The target is a ClpX-type ZB domain-containing protein from unclassified Candidatus Rokubacteria.

Target sequence: MGDADNRRPQLDVGIEALIEEMVPEALCDACLAFAFEVALDDVHAAVPRVLQASLRFTRKSSECFRCARTLELLTMR

Starting antibody Fv, numbered sequentially along each chain: VH: QVQLVQSGAEVKKPGASVKVSCKAFGYDFTRRAMHWVRQAPGQGLEWVGWIAPRYDYTNYAQKFQGRVTMTRDTSISTAYMELSRLRSDDTAVYYCARSPPNSSENLIWGQGTMVTVSS VL: DIQMTQSPSSVSASVGDRVTIACRASESIFIYLNWYQQRPGKAPQLLIYAANKLHSGVPSRFSGSGSGTDFTLTINSLQPEDFATYYCQQLSFLRLTFGGGTKLEIK

Backbone model:
């Protein structure tokens, strides 16, 4: 009834859970897409929602734990 | 000292369900994922899934999707795994295991819970 | 799910022998491959992490190698306490997948 409109996408919750589990390491958006087996565009849409939903998360220039590229990664403050 | 204490052995009939508990001590239960892994007698380790206690986020191995439910009660630092529609090949020791804080650390394992499914 | 294929399923060897165990992932896992030792009636214990790094307290006769999809565990100069079952395990920070195991038996 009212719960469906207020539910957060499972991808968003999964990304928060994974990033918190990995602190201080981080993953780039492409490696997040790999981890969740989703399209990169799905992650690109999800990360802004995660940042809007919680001040605990931010973007920071950092080295991706999986691919080693230095990019602006989703991480925790 | 970090410790995981699981509920006692269970004997079930085919078609029933089982719910195994895993109580955590010695760390902030909400800060680490909890895995469930099983081992049938004489067989290898089989990952069942994980739960992130802070988020109530679960991810299950494809083999168990639709039959397993992982839950937790953060007020008593306890994780649960429920497996339904049991069959004889679900007979195994079921372990909870806390995700390590970094890649160089061990998983912390519970003592295991024997679940026997027999007619 | 990523599949981990381990070979051989068992090996018979003598104290002092060198044993090599292989593990193959169905998709690249870069270097995020662990090796575990499990003695009968005990929980698995971490032996090697990140493909080739020894966990604290693990004897130097154990070594790991590989990256991508193909990995090996090598035990040089087997000791009596090394007769156990060995598992490779991948950790992609979302899933935790084990190989089928290799039982190392005394000849």
């Amino acid at each position: 009834m009212g719960d469906a409109d207020n539910r957060r996408p499972q991808l968003d919750v999964g990304i928060e859970a994974l990033i918190e589990e990995m602190v201080p390491e981080a993953l780039c958006d492409a490696c997040l897409a790999f981890a969740f087996e989703v399209a990169l565009d799905d992650v690109h849409a999800a990360v802004p929602r995660v940042l809007q939903a919680s001040l605990r998360f931010t973007r920071k220039s950092s080295e991706c734990f999986r691919c080693a590229r230095t990019l602006e990664l989703l991480t925790m403050r | 000292q970090v410790q995981l204490v699981q509920s006692g052995a269970e004997v079930k009939k085919p078609g029933a369900s089982v719910k195994v508990s895993c109580k955590a001590f010695g760390y902030d239960f909400t800060r680490r994922a909890m895995h469930w892994v099983r081992q049938a007698p004489g067989q290898g380790l089989e990952w069942v899934g994980w739960i992130a206690p802070r988020y109530d986020y679960t991810n299950y191995a494809q083999k168990f999707q639709g039959r397993v439910t992982m839950t937790r009660d953060t007020s008593i630092s306890t994780a649960y795994m429920e497996l339904s529609r049991l069959r004889s090949d679900d007979t195994a020791v079921y372990y909870c295991a806390r995700s390590p804080p970094n890649s160089s650390e061990n998983l912390i394992w519970g003592q295991g819970t024997m679940v026997t499914v027999s007619s | 799910d990523i599949q981990m294929t381990q070979s051989p399923s068992s090996v018979s060897a003598s104290v002092g022998d060198r044993v090599t165990i292989a593990c193959r992932a169905s998709e690249s896992i870069f270097i995020y491959l662990n090796w575990y030792q499990q003695r009968p009636g005990k929980a698995p214990q971490l032996l090697i992490y990140a493909a080739n790094k020894l966990h604290s307290g693990v004897p130097s006769r154990f070594s790991g190698s590989g990256s991508g999809t193909d990995f090996t565990l090598t035990i040089n100069s087997l000791q009596p306490e090394d007769f156990a079952t060995y598992y490779c395990q991948q950790l992609s920070f979302l899933r935790l997948t084990f190989g089928g195991g290799t039982k190392l038996e005394i000849k």

Every structure and outcome here reflects how a prediction model sees the interface, and none was measured in a lab.

## Variant 1: Conservative swaps and a charge reversal

The heavy chain takes Y to F at position 57 and E to R at 105; the light takes F to Y at 93 and L to I at 94. Heavy Y57 rests against target V13, G14 and A17, while heavy E105 has no consistent partner. Light F93 grazes target L18, and light L94 meets target F36.

Predicted affinity falls sharply. No reliable pose emerges, so no single substitution can be blamed.

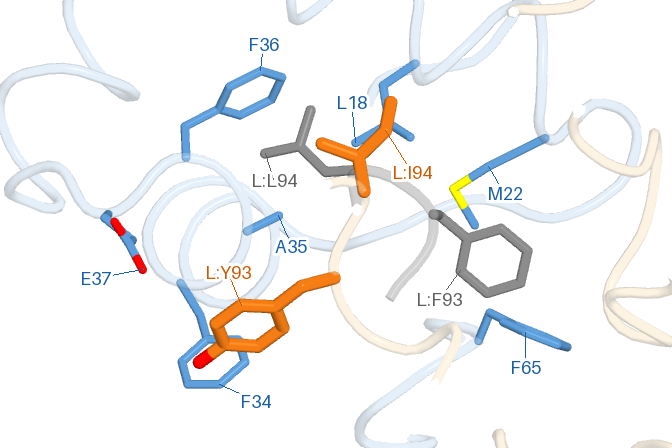
Light F93Y and L94I on the parent pose near target L18 and F36, with old side chains gray, new ones orange and target residues blue. Throughout, dashed lines are the polar contacts of just the one model drawn; a bond that most other predictions lack is treated as absent in the text.

## Variant 2: A proline and three light substitutions

Heavy Y to P at position 57 joins light E to D at 27, F to M at 93 and L to F at 94. Light E27 skims target F34; the other three make the contacts just described.

This variant is far inferior by the score, and its placement is uncertain.

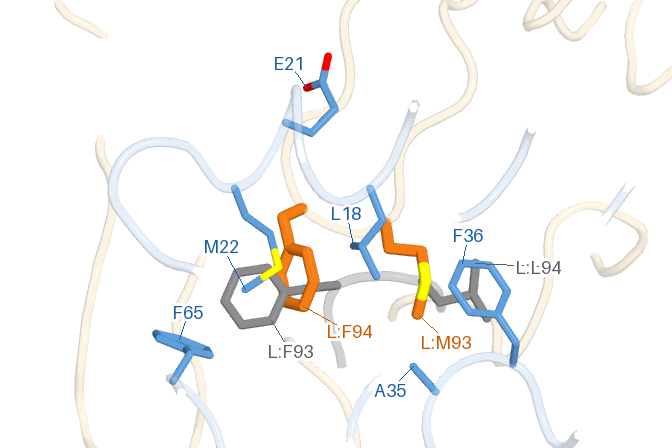
Light F93M and L94F beside target L18, M22 and F36.

## Variant 3: Lysine at light 93

Light F to K at position 93 alone replaces the ring that grazes target L18.

The substitution is predicted to weaken binding greatly, leaving no dependable pose. Although the ring makes little contact, its largely nonpolar surroundings may tolerate a charge poorly.

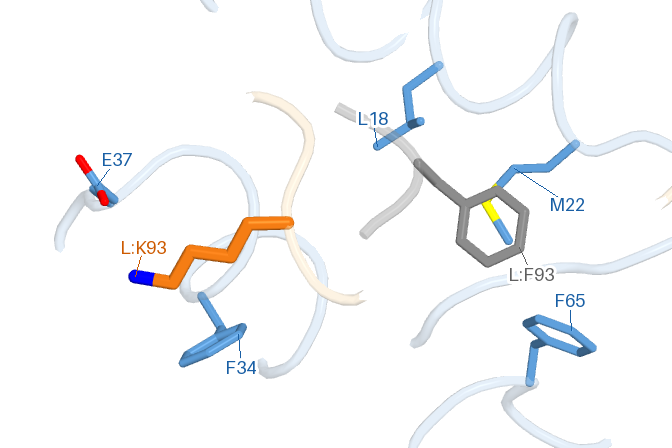
Light F93K on the parent pose near target L18, M22 and F65.

## Variant 4: Changes across three loops

Heavy S to D at position 99 accompanies light Y to R at 32, L to F at 91 and F to Y at 93. Heavy S99 hydrogen-bonds to target E21, and light Y32 lies against target F65 and bonds to its backbone. Light L91 and F93 make little or no contact.

Predicted affinity drops steeply, with the pose unresolved. Aspartate could repel target E21, though that effect is not isolated.

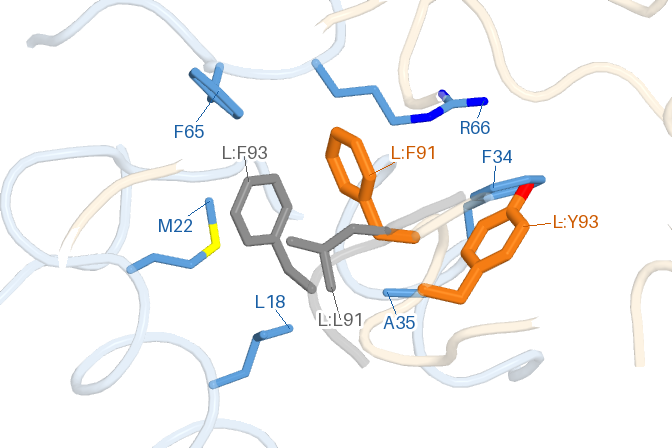
Light F93Y and L91F on the parent pose near target M22 and F65.

## Variant 5: Phenylalanine at heavy 100

Heavy P to F at position 100 changes a CDR-H3 residue that only brushes target E21.

Predicted affinity holds about level, and the parent sequence stays. The ring also just brushes E21, while heavy P101 settles against that glutamate and light D1 nears the like-charged target E37. The added bulk apparently finds little to grip.

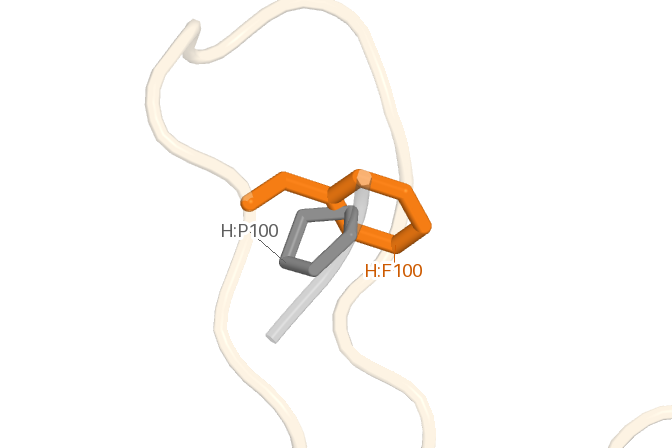
Heavy P100F, with no target residue close enough to draw.

## Variant 6: Arginine at heavy 100

Heavy P to R at position 100 replaces the same marginal contact with target E21.

By the score it is roughly a tie, and the substitution is not kept. Arginine finds no lasting partner; heavy P101 gains target E21 and heavy Y57 loses target A17. Position 100 seems peripheral.

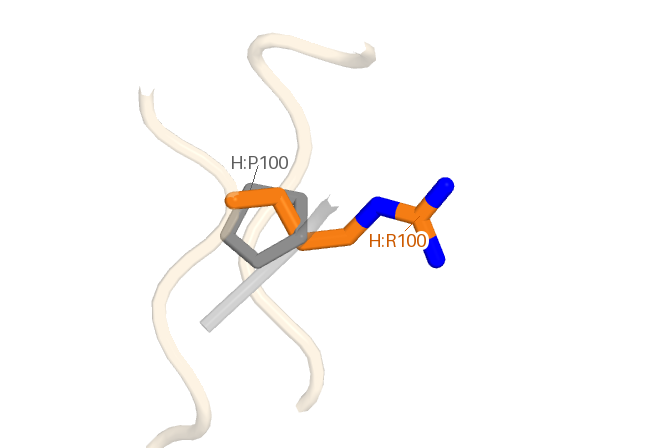
Heavy P100R, with no target residue within drawing range.

## Variant 7: Phenylalanine at heavy 33

Heavy A to F at position 33 enlarges a CDR-H1 residue whose only contact is a hydrogen bond from its backbone to target E21.

This is predicted to strengthen binding and becomes the parent sequence. The bond survives, and the ring covers target A17, L18 and E21, probably burying helix surface that alanine cannot reach. Elsewhere, heavy Y57 trades target A17 for F36, light I2 reaches target F34, and heavy R31 loses its salt bridge to target E20.

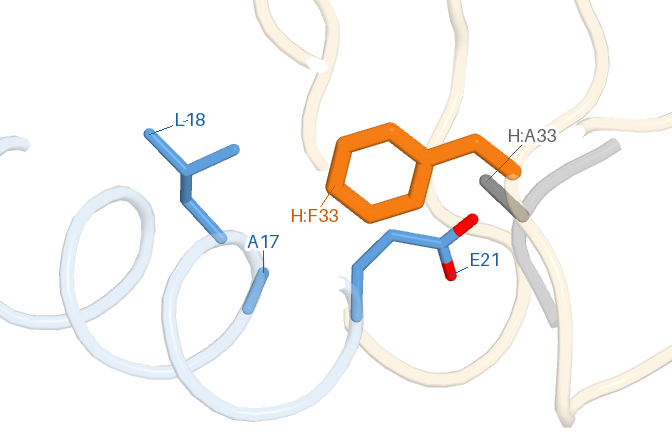
Heavy A33F beside target A17, L18 and E21.

## Variant 8: Redistributing rings and polar groups

The heavy substitutions are R to N at position 32, Y to F at 55 and S to F at 103, alongside light F to Q at 30. Heavy R32 forms a salt bridge with target E21. Heavy Y55 spans target V13, E16, A17 and E20, hydrogen-bonding to the last. Heavy S103 skims target F65, and light F30 meets target A68.

The result is much inferior by the score, with no trustworthy pose. Removing both the charge and the hydroxyl that pair with the target's glutamates may contribute.

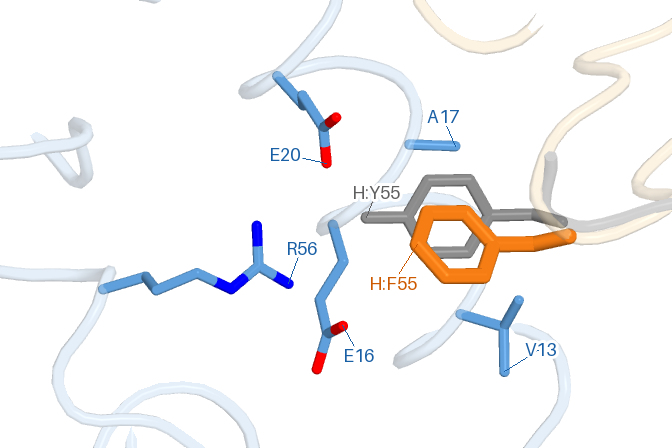
Heavy Y55F on the parent pose near target V13, E16, A17 and E20.

## Variant 9: Glycine at heavy 102

Heavy N to G at position 102 alters a CDR-H3 residue with no persistent target contact.

Predicted affinity falls a long way, and the pose is uncertain. Contacts do not explain this; glycine may make the loop too flexible.

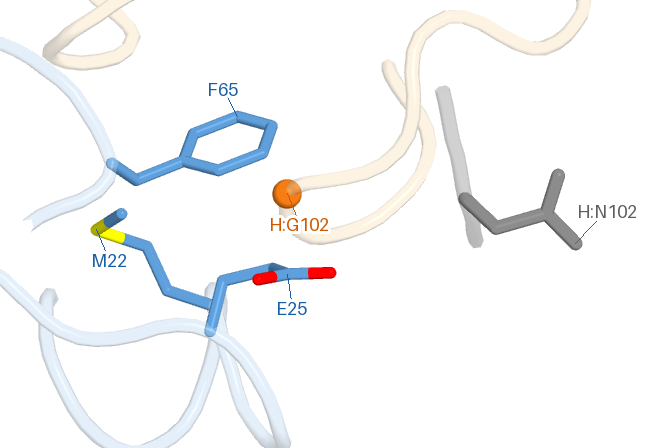
Heavy N102G on the parent pose near target M22, E25 and F65.

## Variant 10: Aspartate at light 93

Light F to D at position 93 replaces a ring that now rests on target M22.

Binding is predicted to weaken severely, and no clear pose forms. A short acid is probably a poor partner for methionine's nonpolar side chain.

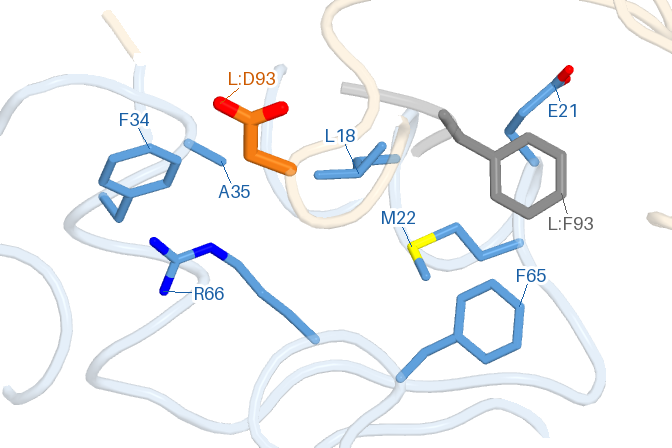
Light F93D on the parent pose near target E21, M22 and F65.

## Variant 11: Three heavy changes and one light

Heavy R to V at position 31, F to Y at 33 and Y to K at 55 come with light Y to I at 32. Heavy R31 grazes target E21, heavy F33 and Y55 cover the helix around target A17, and light Y32 contacts target F65 and R66.

Predicted affinity plunges. Lost aromatic packing is plausible, but there is no reliable pose to check.

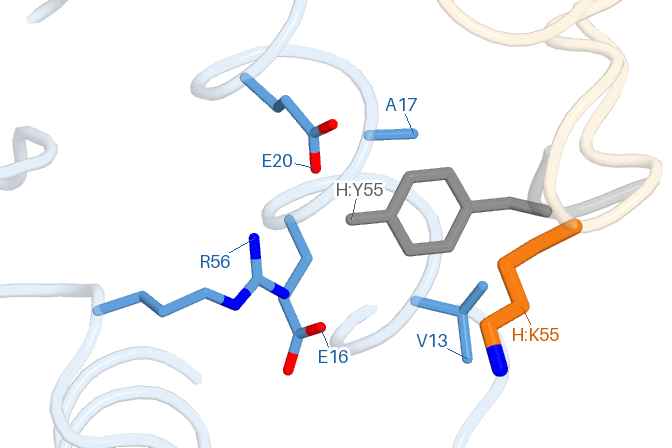
Heavy Y55K on the parent pose near target E16, E20 and R56.

## Variant 12: Arginine at light 93

Light F to R at position 93 puts a long cation where the ring meets target M22.

It is far inferior by the score and cannot be placed with confidence. Both charges fare badly here, suggesting that the loss of nonpolar packing matters more than the sign.

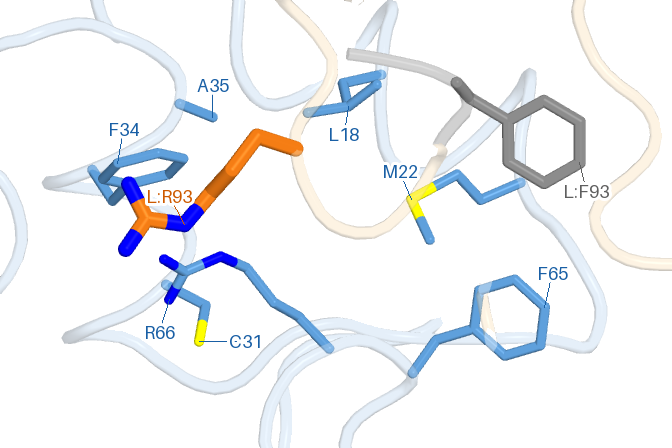
Light F93R on the parent pose near target M22, F65 and R66.

## Variant 13: Four heavy substitutions

The heavy chain takes R to Y at position 32, F to Y at 33, Y to Q at 55 and Y to F at 57. The old residues line the target helix from V13 to E21, with heavy Y57 also reaching target F36.

The set is predicted to weaken binding greatly, and the pose is unsettled. Losing the salt bridge to target E21 is one possible cause.

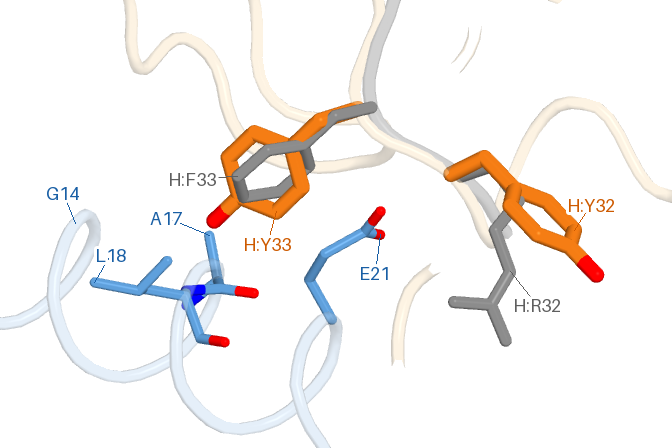
Heavy F33Y and R32Y on the parent pose near target A17, L18 and E21.

## Variant 14: Asparagine at light 93

Light F to N at position 93 swaps the ring on target M22 for a neutral amide.

Again predicted affinity falls sharply, without a convincing pose. Charge alone therefore seems insufficient to explain this position, which likely needs hydrophobic bulk.

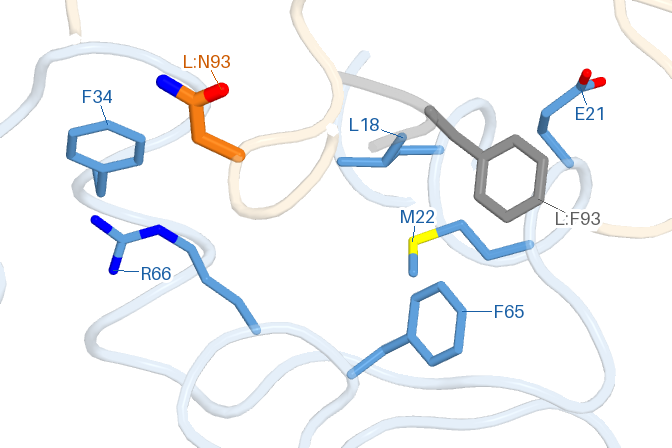
Light F93N on the parent pose near target L18, M22 and F65.

## Variant 15: Lysines and valines

Heavy R to K at position 32 joins light E to V at 27, L to V at 94 and R to K at 95. Heavy R32 pairs with target E21, and light R95 with target E37. Light E27 touches target F34 and pairs with target R66, while light L94 sits against target L18 and A35.

The variant is superior by the score and becomes the parent sequence. Both lysines keep their salt bridges and light V94 keeps its packing, but light V27 merely skims target R66. These contacts do not explain the gain, and no substitution earns individual credit.

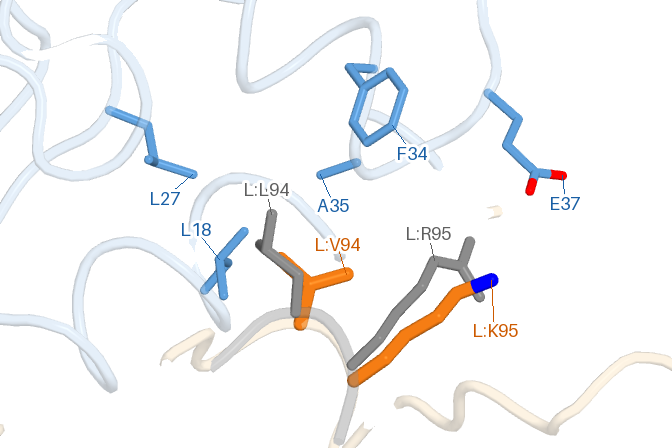
Light L94V and R95K beside target L18, A35 and E37.

## Variant 16: Revisiting heavy 102

Heavy N to G at position 102 returns in the new parent sequence, where the asparagine still lacks a stable target contact.

Predicted affinity again drops steeply. Glycine has no steady partner either, but heavy Y57 loses target F36 and light F30 loses target A68. Light F93 gains target L27 and R66, and light V94 gains target F36. This reshuffling suggests an indirect effect through loop shape.

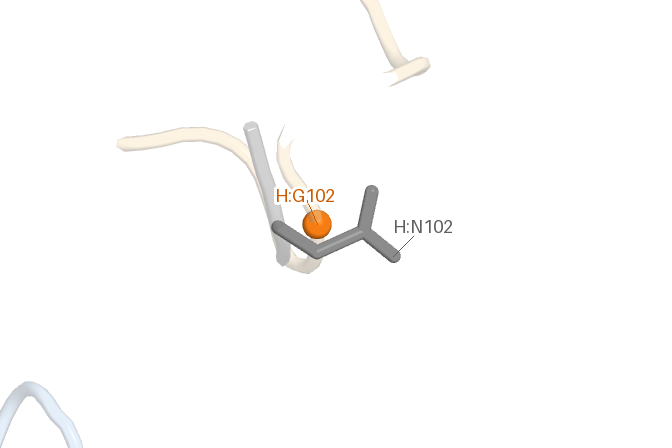
Heavy N102G, with the parent laid onto the new pose and no target residue close enough to draw.

## Variant 17: Branched side chains for rings

Heavy R to K at position 31 and Y to V at 55 accompany light Y to I at 32 and F to I at 93. Both heavy residues hydrogen-bond to target E20. Light Y32 contacts target F65 and R66, and light F93 now touches target E21, M22, E25 and F65.

Binding is predicted to weaken, so the parent sequence stays. The pose shifts: heavy K31 grazes target E21, heavy V55 retains only target V13, and light I32 only target F65. Light I93 moves to target L18, L27, A35 and R66. The smaller side chains may be unable to replace the rings' broad contacts.

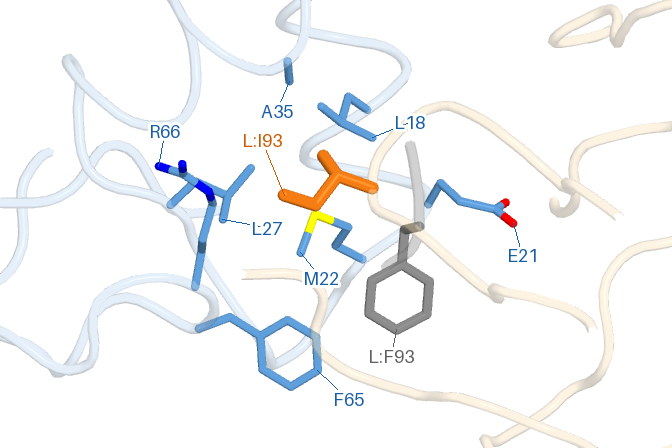
Light F93I beside target L18, L27, A35 and R66.

## What the predictions favor

The best design is variant 15, combining its four substitutions with heavy A to F at position 33. It is far superior to the start by the score, with a moderately confident predicted interface.

Final sequence: VH: QVQLVQSGAEVKKPGASVKVSCKAFGYDFTRKFMHWVRQAPGQGLEWVGWIAPRYDYTNYAQKFQGRVTMTRDTSISTAYMELSRLRSDDTAVYYCARSPPNSSENLIWGQGTMVTVSS VL: DIQMTQSPSSVSASVGDRVTIACRASVSIFIYLNWYQQRPGKAPQLLIYAANKLHSGVPSRFSGSGSGTDFTLTINSLQPEDFATYYCQQLSFVKLTFGGGTKLEIK

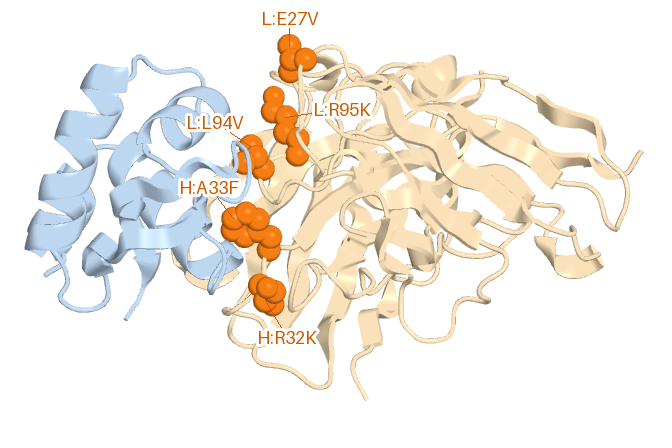
The final complex, with the target pale blue, the binder pale orange and side chains that differ from the start as orange spheres.

The predictions favor aromatic residues at heavy 33, 55 and 57 along the target helix from V13 to E21, with phenylalanine at 33 the only isolated gain. The helix's acids suit cations and hydrogen-bond donors: heavy R54 and Y55 for target E20, and heavy K32 and S99 for target E21.

On the light chain, they favor phenylalanine at 93 against target M22 and F65, and tyrosine at 32 against target F65 and R66. An aliphatic residue at light 94 covers target L18 and A35, and a cation at light 95 pairs with target E37.

The clearest things to avoid are charged or small polar residues at light 93 and glycine at heavy 102. Extra bulk at heavy 100 brings no predicted benefit, and every variant that replaces several interface aromatics together lowers predicted affinity.